The nanobody in this series covers a patch of an Ig-like C2-type domain of human sialoadhesin where strands and neighboring loops expose leucine, valine and proline side chains, with polar and charged residues alongside.

Target sequence: PKLSALLDMGQGHMALFICTVDSRPLALLALFHGEHLLATSLGPQVPSHGRFQAKAEANSLKLEVRELGLGDSGSYRCEATNVLGSSNTSLFFQVR

Starting nanobody: EVQLVESGGRLVRTGGSLRLSCAASGLISDKYVSSWFRQAPGKEREVVADINSVTGTTWHADFVKGRFTISRDNAKNTVYLQMNSLKPEDTAVYYCARLGLDGNRFFGHWGQGTQVTVSS

A model of the two together, with the target as the first chain:
Amino acid sequence: PKLSALLDMGQGHMALFICTVDSRPLALLALFHGEHLLATSLGPQVPSHGRFQAKAEANSLKLEVRELGLGDSGSYRCEATNVLGSSNTSLFFQVR
Amino acid sequence: EVQLVESGGRLVRTGGSLRLSCAASGLISDKYVSSWFRQAPGKEREVVADINSVTGTTWHADFVKGRFTISRDNAKNTVYLQMNSLKPEDTAVYYCARLGLDGNRFFGHWGQGTQVTVSS
Repeated sequence: PKLSALLDMGQGHMALFICTVDSRPLALLALFHGEHLLATSLGPQVPSHGRFQAKAEANSLKLEVRELGLGDSGSYRCEATNVLGSSNTSLFFQVR
Repeated sequence: EVQLVESGGRLVRTGGSLRLSCAASGLISDKYVSSWFRQAPGKEREVVADINSVTGTTWHADFVKGRFTISRDNAKNTVYLQMNSLKPEDTAVYYCARLGLDGNRFFGHWGQGTQVTVSS
């Protein structure tokens, strides 16, 4: 899988994490911050105050994180799994 | 534990139709991706079609597009492959597979396969 982090140019305090995969058969995606599962292709892991919003499509999982704080820095990992195996990719994201 | 059983494979003439079934039993979730694969003798296993139960999204390989249709019936815990306009090159063992979420992990299951033979 490919994992990309984009800062929304119009907001400044929001991040958009996009995990994509090119897989046959179709893969499911899971997105982690450290050891915490944030979202999957089968359903979101929604935080208590709603500043996380996830959207899954056939080949992608997008996670919008609003109101960025220093605690949102760290390693983000996307795991792609299909019936034949799994793959991971990571990036380090720094809030400034 | 999930178990998958394929059925419906048989001998049919070129141009015929056939519906394969993949029945799931055990600890069943309505949130999954299911796939059909096929493998002809001496050839690599290849993916035929996928379905995502949550989004309803389907995908079909180009070599079957317009002829095969994947579908599901969640009340019967069954995924189908409708096969129309069959050709001799569709002859293969057809396998179903399912990938679901178990806790924080995705977990896959396979059936044992059903033979489809298309005669001239």

Residues are numbered sequentially along each chain. Every structure and change in binding described here is computed, not measured.

## Variant 1

The binder's Lys31 (CDR1) rests on target Leu42, while its Asn52 (CDR2) and Leu101 (CDR3) only graze the surface. What do K31T, N52Y and L101R do together?

The calculation favors them, and this variant becomes the current lead. Thr31 has no steady contact, but Tyr52 lies against target Leu26, Leu28, Glu57 and Ala58 and hydrogen-bonds to the Ser41 backbone. Arg101 bonds to target Gln45. Elsewhere, binder Tyr32 meets target leucines and binder Arg105 pairs with target Glu79. The longer side chains at 52 and 101 probably reach polar partners their predecessors could not.

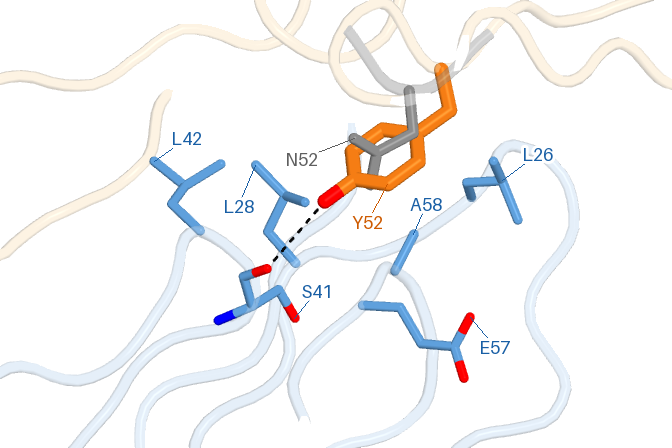
N52Y, with the old side chain gray, the new one orange, and target residues including Leu28, Ser41 and Glu57 blue. Here and below, any dashes link polar atoms that lie close in one sampled model; the text counts only contacts that most of the models share.

## Variant 2

Binder Val33 (CDR1) touches target Leu26 and Leu28, and binder Leu99 (CDR3) sits among target Leu28, Thr81, Asn82 and Val83. How do V33L and L99S fare?

They are strongly disfavored, and no reliable complex is predicted. Serine may leave a hydrophobic hollow unfilled, or the larger residue at 33 may crowd it.

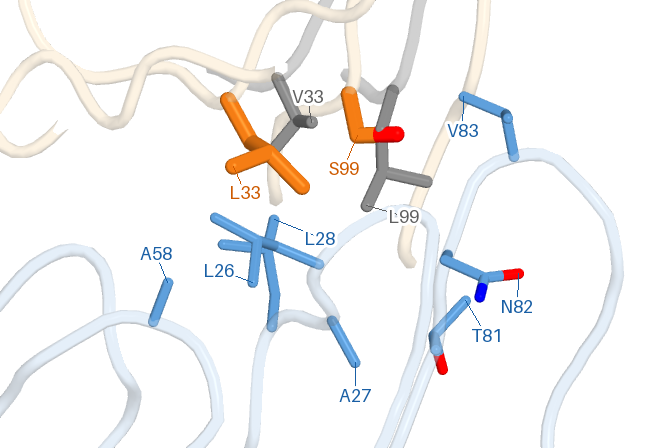
L99S and V33L near target Leu26, Leu28 and Val83.

## Variant 3

Binder Asp50 (CDR2) forms a salt bridge with target Arg24 and a hydrogen bond to the Leu26 backbone. What if D50K accompanies L99W, replacing the leucine beside target Val83?

The calculation disfavors this heavily and cannot place the binder with confidence. Lysine could repel target Arg24, and tryptophan may be too bulky.

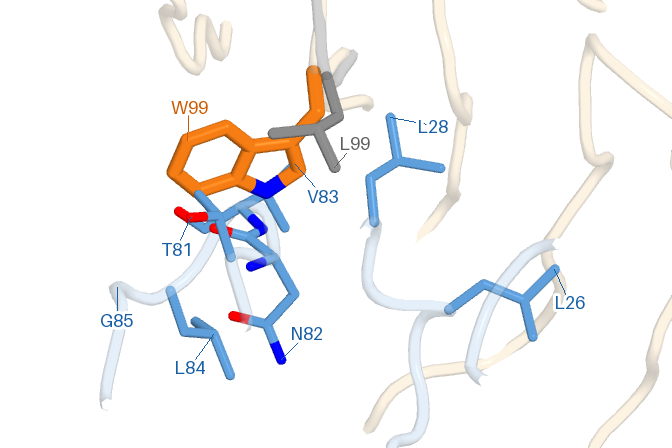
L99W laid onto the current lead's pose, beside target Leu28, Thr81 and Val83.

## Variant 4

In the binder, Ile28 (CDR1) has no steady contact, Tyr52 bonds to target Ser41, and Gly108 (CDR3) brushes target Val83. What follows from I28V, Y52L and G108P?

This variant is sharply disfavored, its position on the target uncertain. Leucine lacks tyrosine's hydroxyl and proline may distort CDR3, but their effects cannot be separated.

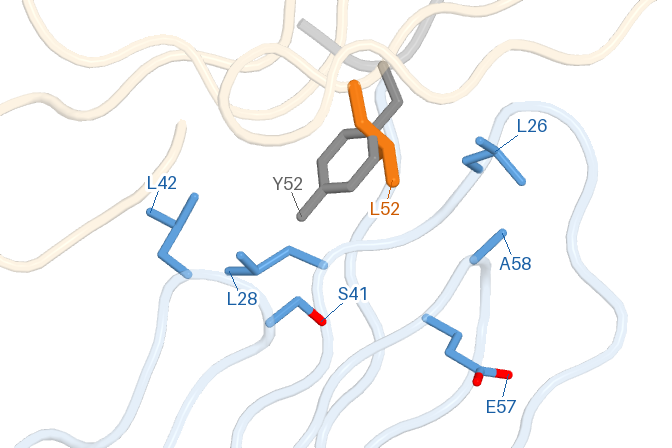
Y52L near target Leu26, Ser41 and Glu57.

## Variant 5

Binder Tyr32 (CDR1) covers target Leu28 and Leu42, and binder Ala97 (CDR3) meets target Val83. How do Y32S and A97M compare with the current lead?

They are disfavored by a wide margin, with no dependable binding geometry. Serine probably uncovers the leucines, and methionine may not fit where alanine does.

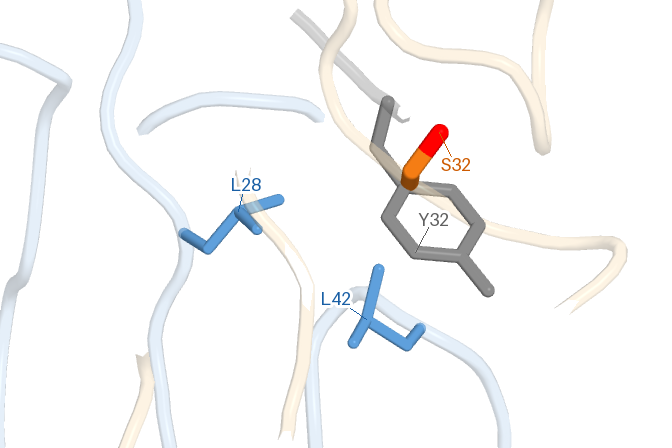
Y32S beside target Leu28 and Leu42.

## Variant 6

Y32L, D50T and L99N replace the binder's ring on target Leu42, its partner for target Arg24, and its leucine on target Val83. What is their combined effect?

The calculation strongly disfavors them and settles on no convincing complex. Losing the charge at 50 and putting an amide against hydrophobic surface are both plausible costs.

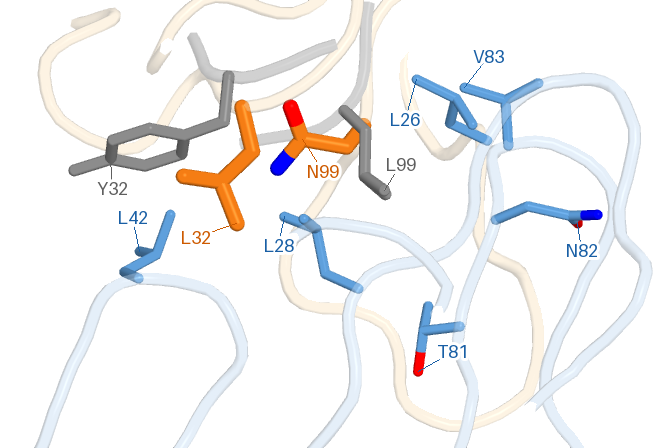
L99N and Y32L laid onto the current lead's pose, near target Leu28, Leu42 and Val83.

## Variant 7

Binder Thr31 has no steady partner, while Tyr52 and Arg101 bond to target Ser41 and Gln45, respectively. What happens with the aliphatic set T31I, Y52L and R101L?

It is disfavored. Ile31 finds no partner, Leu52 keeps only target Leu26, and Leu101 just reaches target Leu42. The missing hydrogen bonds and reduced packing likely explain this.

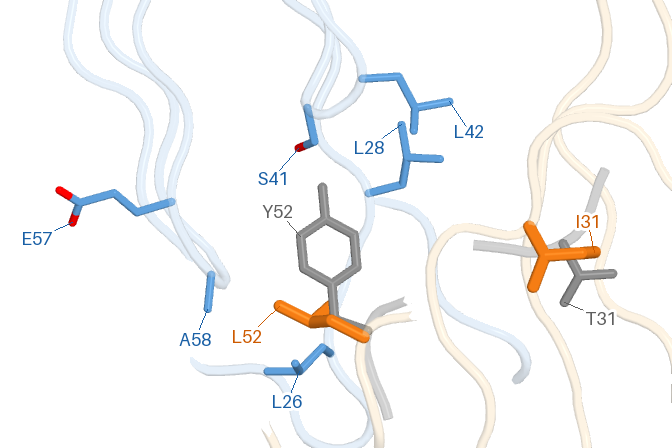
Y52L and T31I with target Leu26, Ser41 and Leu42.

## Variant 8

Binder Val33 contacts target Leu26 and Leu28, Arg101 bonds to target Gln45, and Asn104 (CDR3) touches target Leu37. Where do V33A, R101L and N104G rank?

The calculation disfavors them. Leu101 settles on target Leu28 and Leu42, but Ala33 loses Leu28, Gly104 has no steady contact, and the salt bridge to target Glu79 disappears. The new packing apparently does not repay these losses.

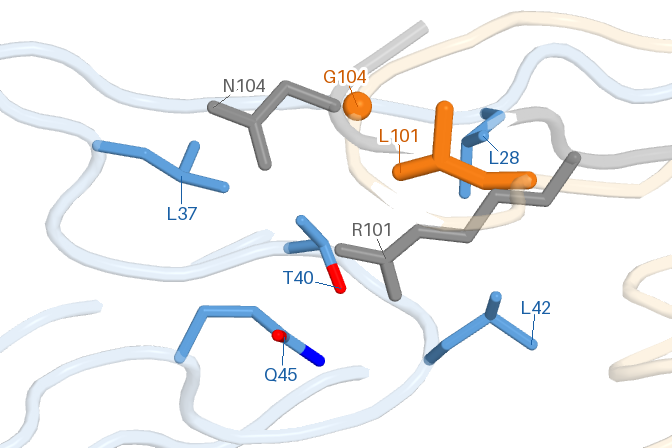
R101L and N104G near target Leu37, Leu42 and Gln45.

## Variant 9

Binder Tyr32 lies on target leucines, and binder Asp50 engages target Arg24, Pro25 and Leu26. What comes of Y32I with D50F?

The pair is heavily disfavored, leaving no trustworthy placement. Phenylalanine can make neither of aspartate's polar interactions, though the lost ring at 32 may also matter.

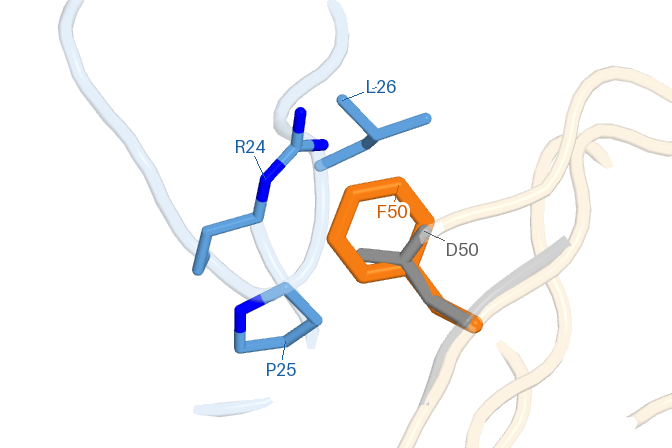
D50F laid onto the current lead's pose, beside target Arg24, Pro25 and Leu26.

## Variant 10

Y52N and R101L return the binder's partners for target Ser41 and Gln45 to their starting identities. How does the prediction respond?

The reversal is disfavored. Both residues now only skim the target, and binder Tyr32 and Arg105 lose their contacts. Since Thr31 remains, this suggests that Tyr52 and Arg101, taken together, contribute to the gain in variant 1.

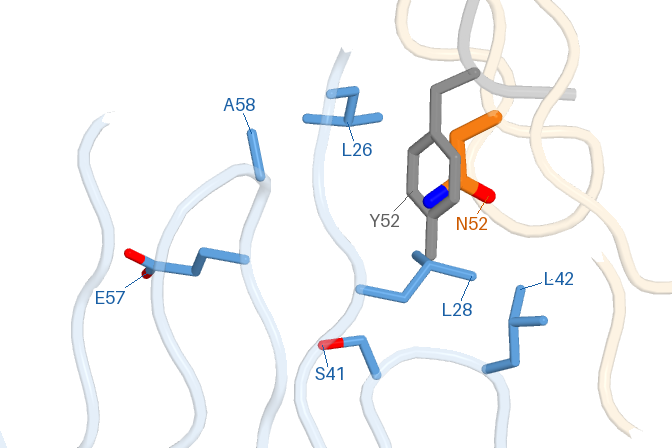
Y52N near target Leu26, Ser41 and Leu42.

## Variant 11

With binder Tyr32 on target Leu28 and Leu42, and binder Gly108 just reaching target Val83, what do Y32D and G108S bring?

The calculation disfavors them. Ser108 gains closer contact with target Val83, but Asp32 hardly meets Leu28. A carboxylate is probably a poor substitute for a ring beside leucines.

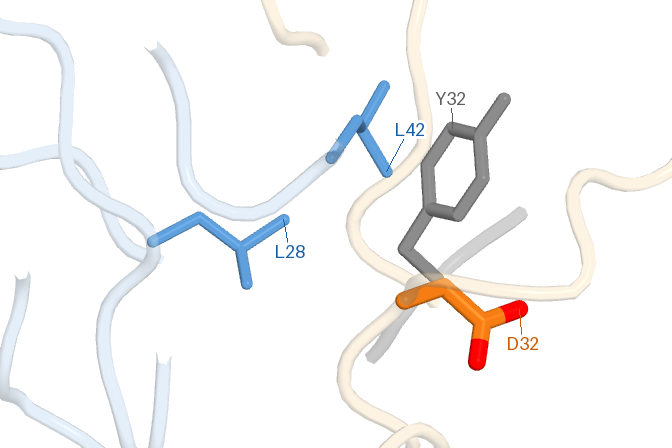
Y32D beside target Leu28 and Leu42.

## Variant 12

Y52G and R101L replace the binder's partners for target Ser41 and Gln45, while L99V shortens its leucine against target Leu28 and Thr81. Which way does the ranking move?

This variant is disfavored. Gly52 makes no steady contact, Val99 loses target Thr81 but keeps its other neighbors, and Leu101 rests on target Thr40. Valine seems to preserve much of leucine's role, so the missing tyrosine may be the larger cost.

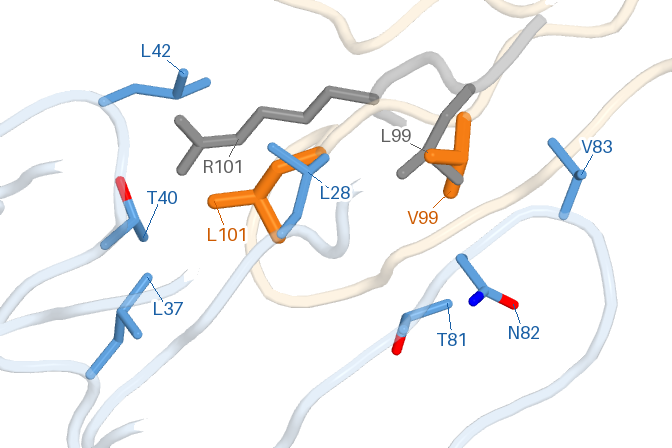
L99V and R101L near target Leu28, Thr40 and Thr81.

## Variant 13

Binder Phe106 (CDR3) spans target Leu28, Thr40, Leu42 and Thr81, while the binder's Val54 (CDR2) and Gly108 make glancing contacts. What about V54P, F106L and G108E?

They are strongly disfavored. Leu106 retains only target Leu42 and Thr81, Pro54 has no steady contact, and Glu108 skirts target Val83 and Leu84. Reduced coverage of the strands and a charge beside a hydrophobic loop may both contribute.

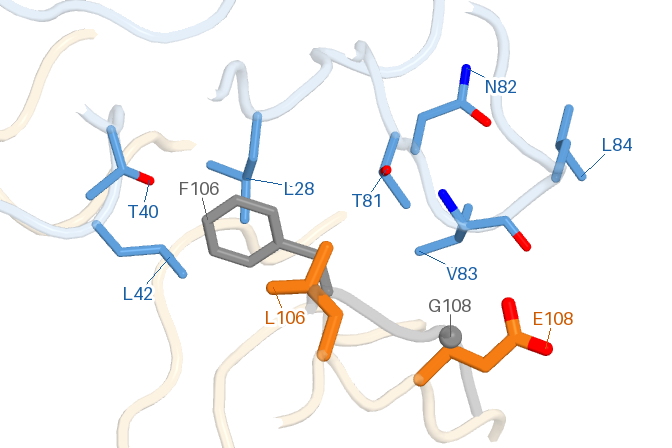
F106L and G108E near target Leu28, Leu42, Thr81 and Val83.

## Variant 14

Neither Thr31 nor Phe107 (CDR3) of the binder steadily touches the target. What do T31L and F107K change?

The calculation favors the pair, making this the current lead. Neither new residue has a steady target contact, so the contacts do not explain the gain.

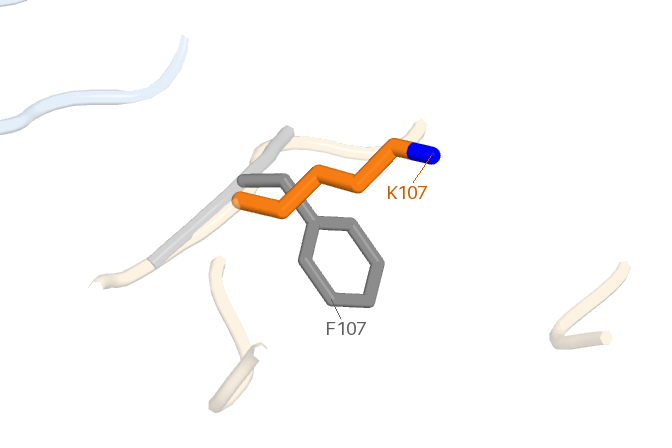
F107K, with no target residue close enough to draw.

## Variant 15

Binder Leu31 has no steady partner, and binder Arg105 (CDR3) forms a salt bridge with target Glu79. How do L31K and R105T fare?

They are favored and carried into the current lead. Lys31 rests on target Leu42 again, while Thr105 only brushes target Glu79 and Thr81. Binder Arg101 adds a bond to the target's Gly43 backbone, and binder Phe106 regains target Leu29 and Ala30. These gains seem to outweigh losing the salt bridge and binder Tyr32's packing.

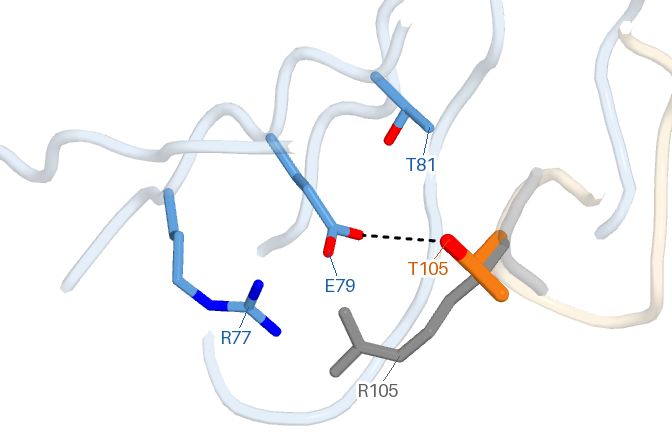
R105T near target Arg77, Glu79 and Thr81.

## Variant 16

Binder Asp50 now lies against target Pro25 and Leu26, bonding to the latter's backbone, and binder Thr55 (CDR2) bonds to target Glu57. What results from D50S and T55S?

The calculation strongly disfavors them. Ser50 keeps the backbone bond but loses target Pro25, and Ser55 lets go of target Glu57. The binder shifts, and its Tyr52 loses target Ser41 and Glu57. The original pair may help hold CDR2 in position.

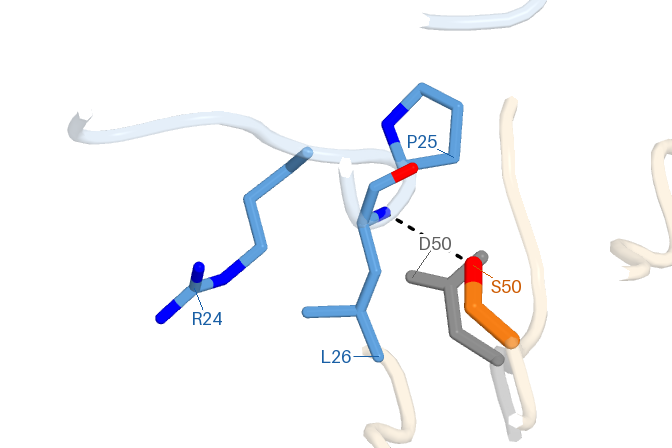
D50S beside target Arg24, Pro25 and Leu26.

## What the target wants

Variant 15 is the best overall, and the calculation favors it far above the start. It carries N52Y, L101R, R105T and F107K.

Final sequence: EVQLVESGGRLVRTGGSLRLSCAASGLISDKYVSSWFRQAPGKEREVVADIYSVTGTTWHADFVKGRFTISRDNAKNTVYLQMNSLKPEDTAVYYCARLGRDGNTFKGHWGQGTQVTVSS

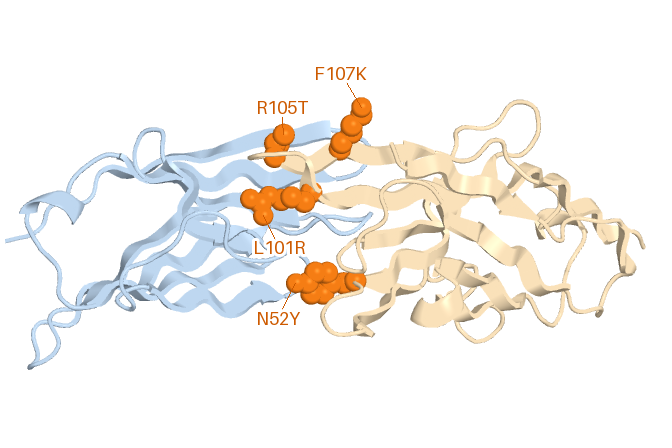
The final complex, with the target pale blue, the binder pale orange, and side chains that differ from the start as orange spheres.

The predictions favor fitted hydrophobic cover over target Leu28 and its neighbors, supplied by binder Val33, Leu99 and aromatic Phe106. The binder's small Ala97 and framework Phe37 and Trp110 cover target Val83.

Around this core, they favor polar side chains that reach target backbone: aspartate at binder position 50, tyrosine at 52 and arginine at 101, with Thr55 bonding to target Glu57. The salt bridge to target Glu79 appears dispensable.

They disfavor variants with polar or very bulky residues at binder position 99, replacements for Asp50, or loss of the rings at 32, 52 and 106. Because every variant combines mutations, these preferences for individual positions remain inferences.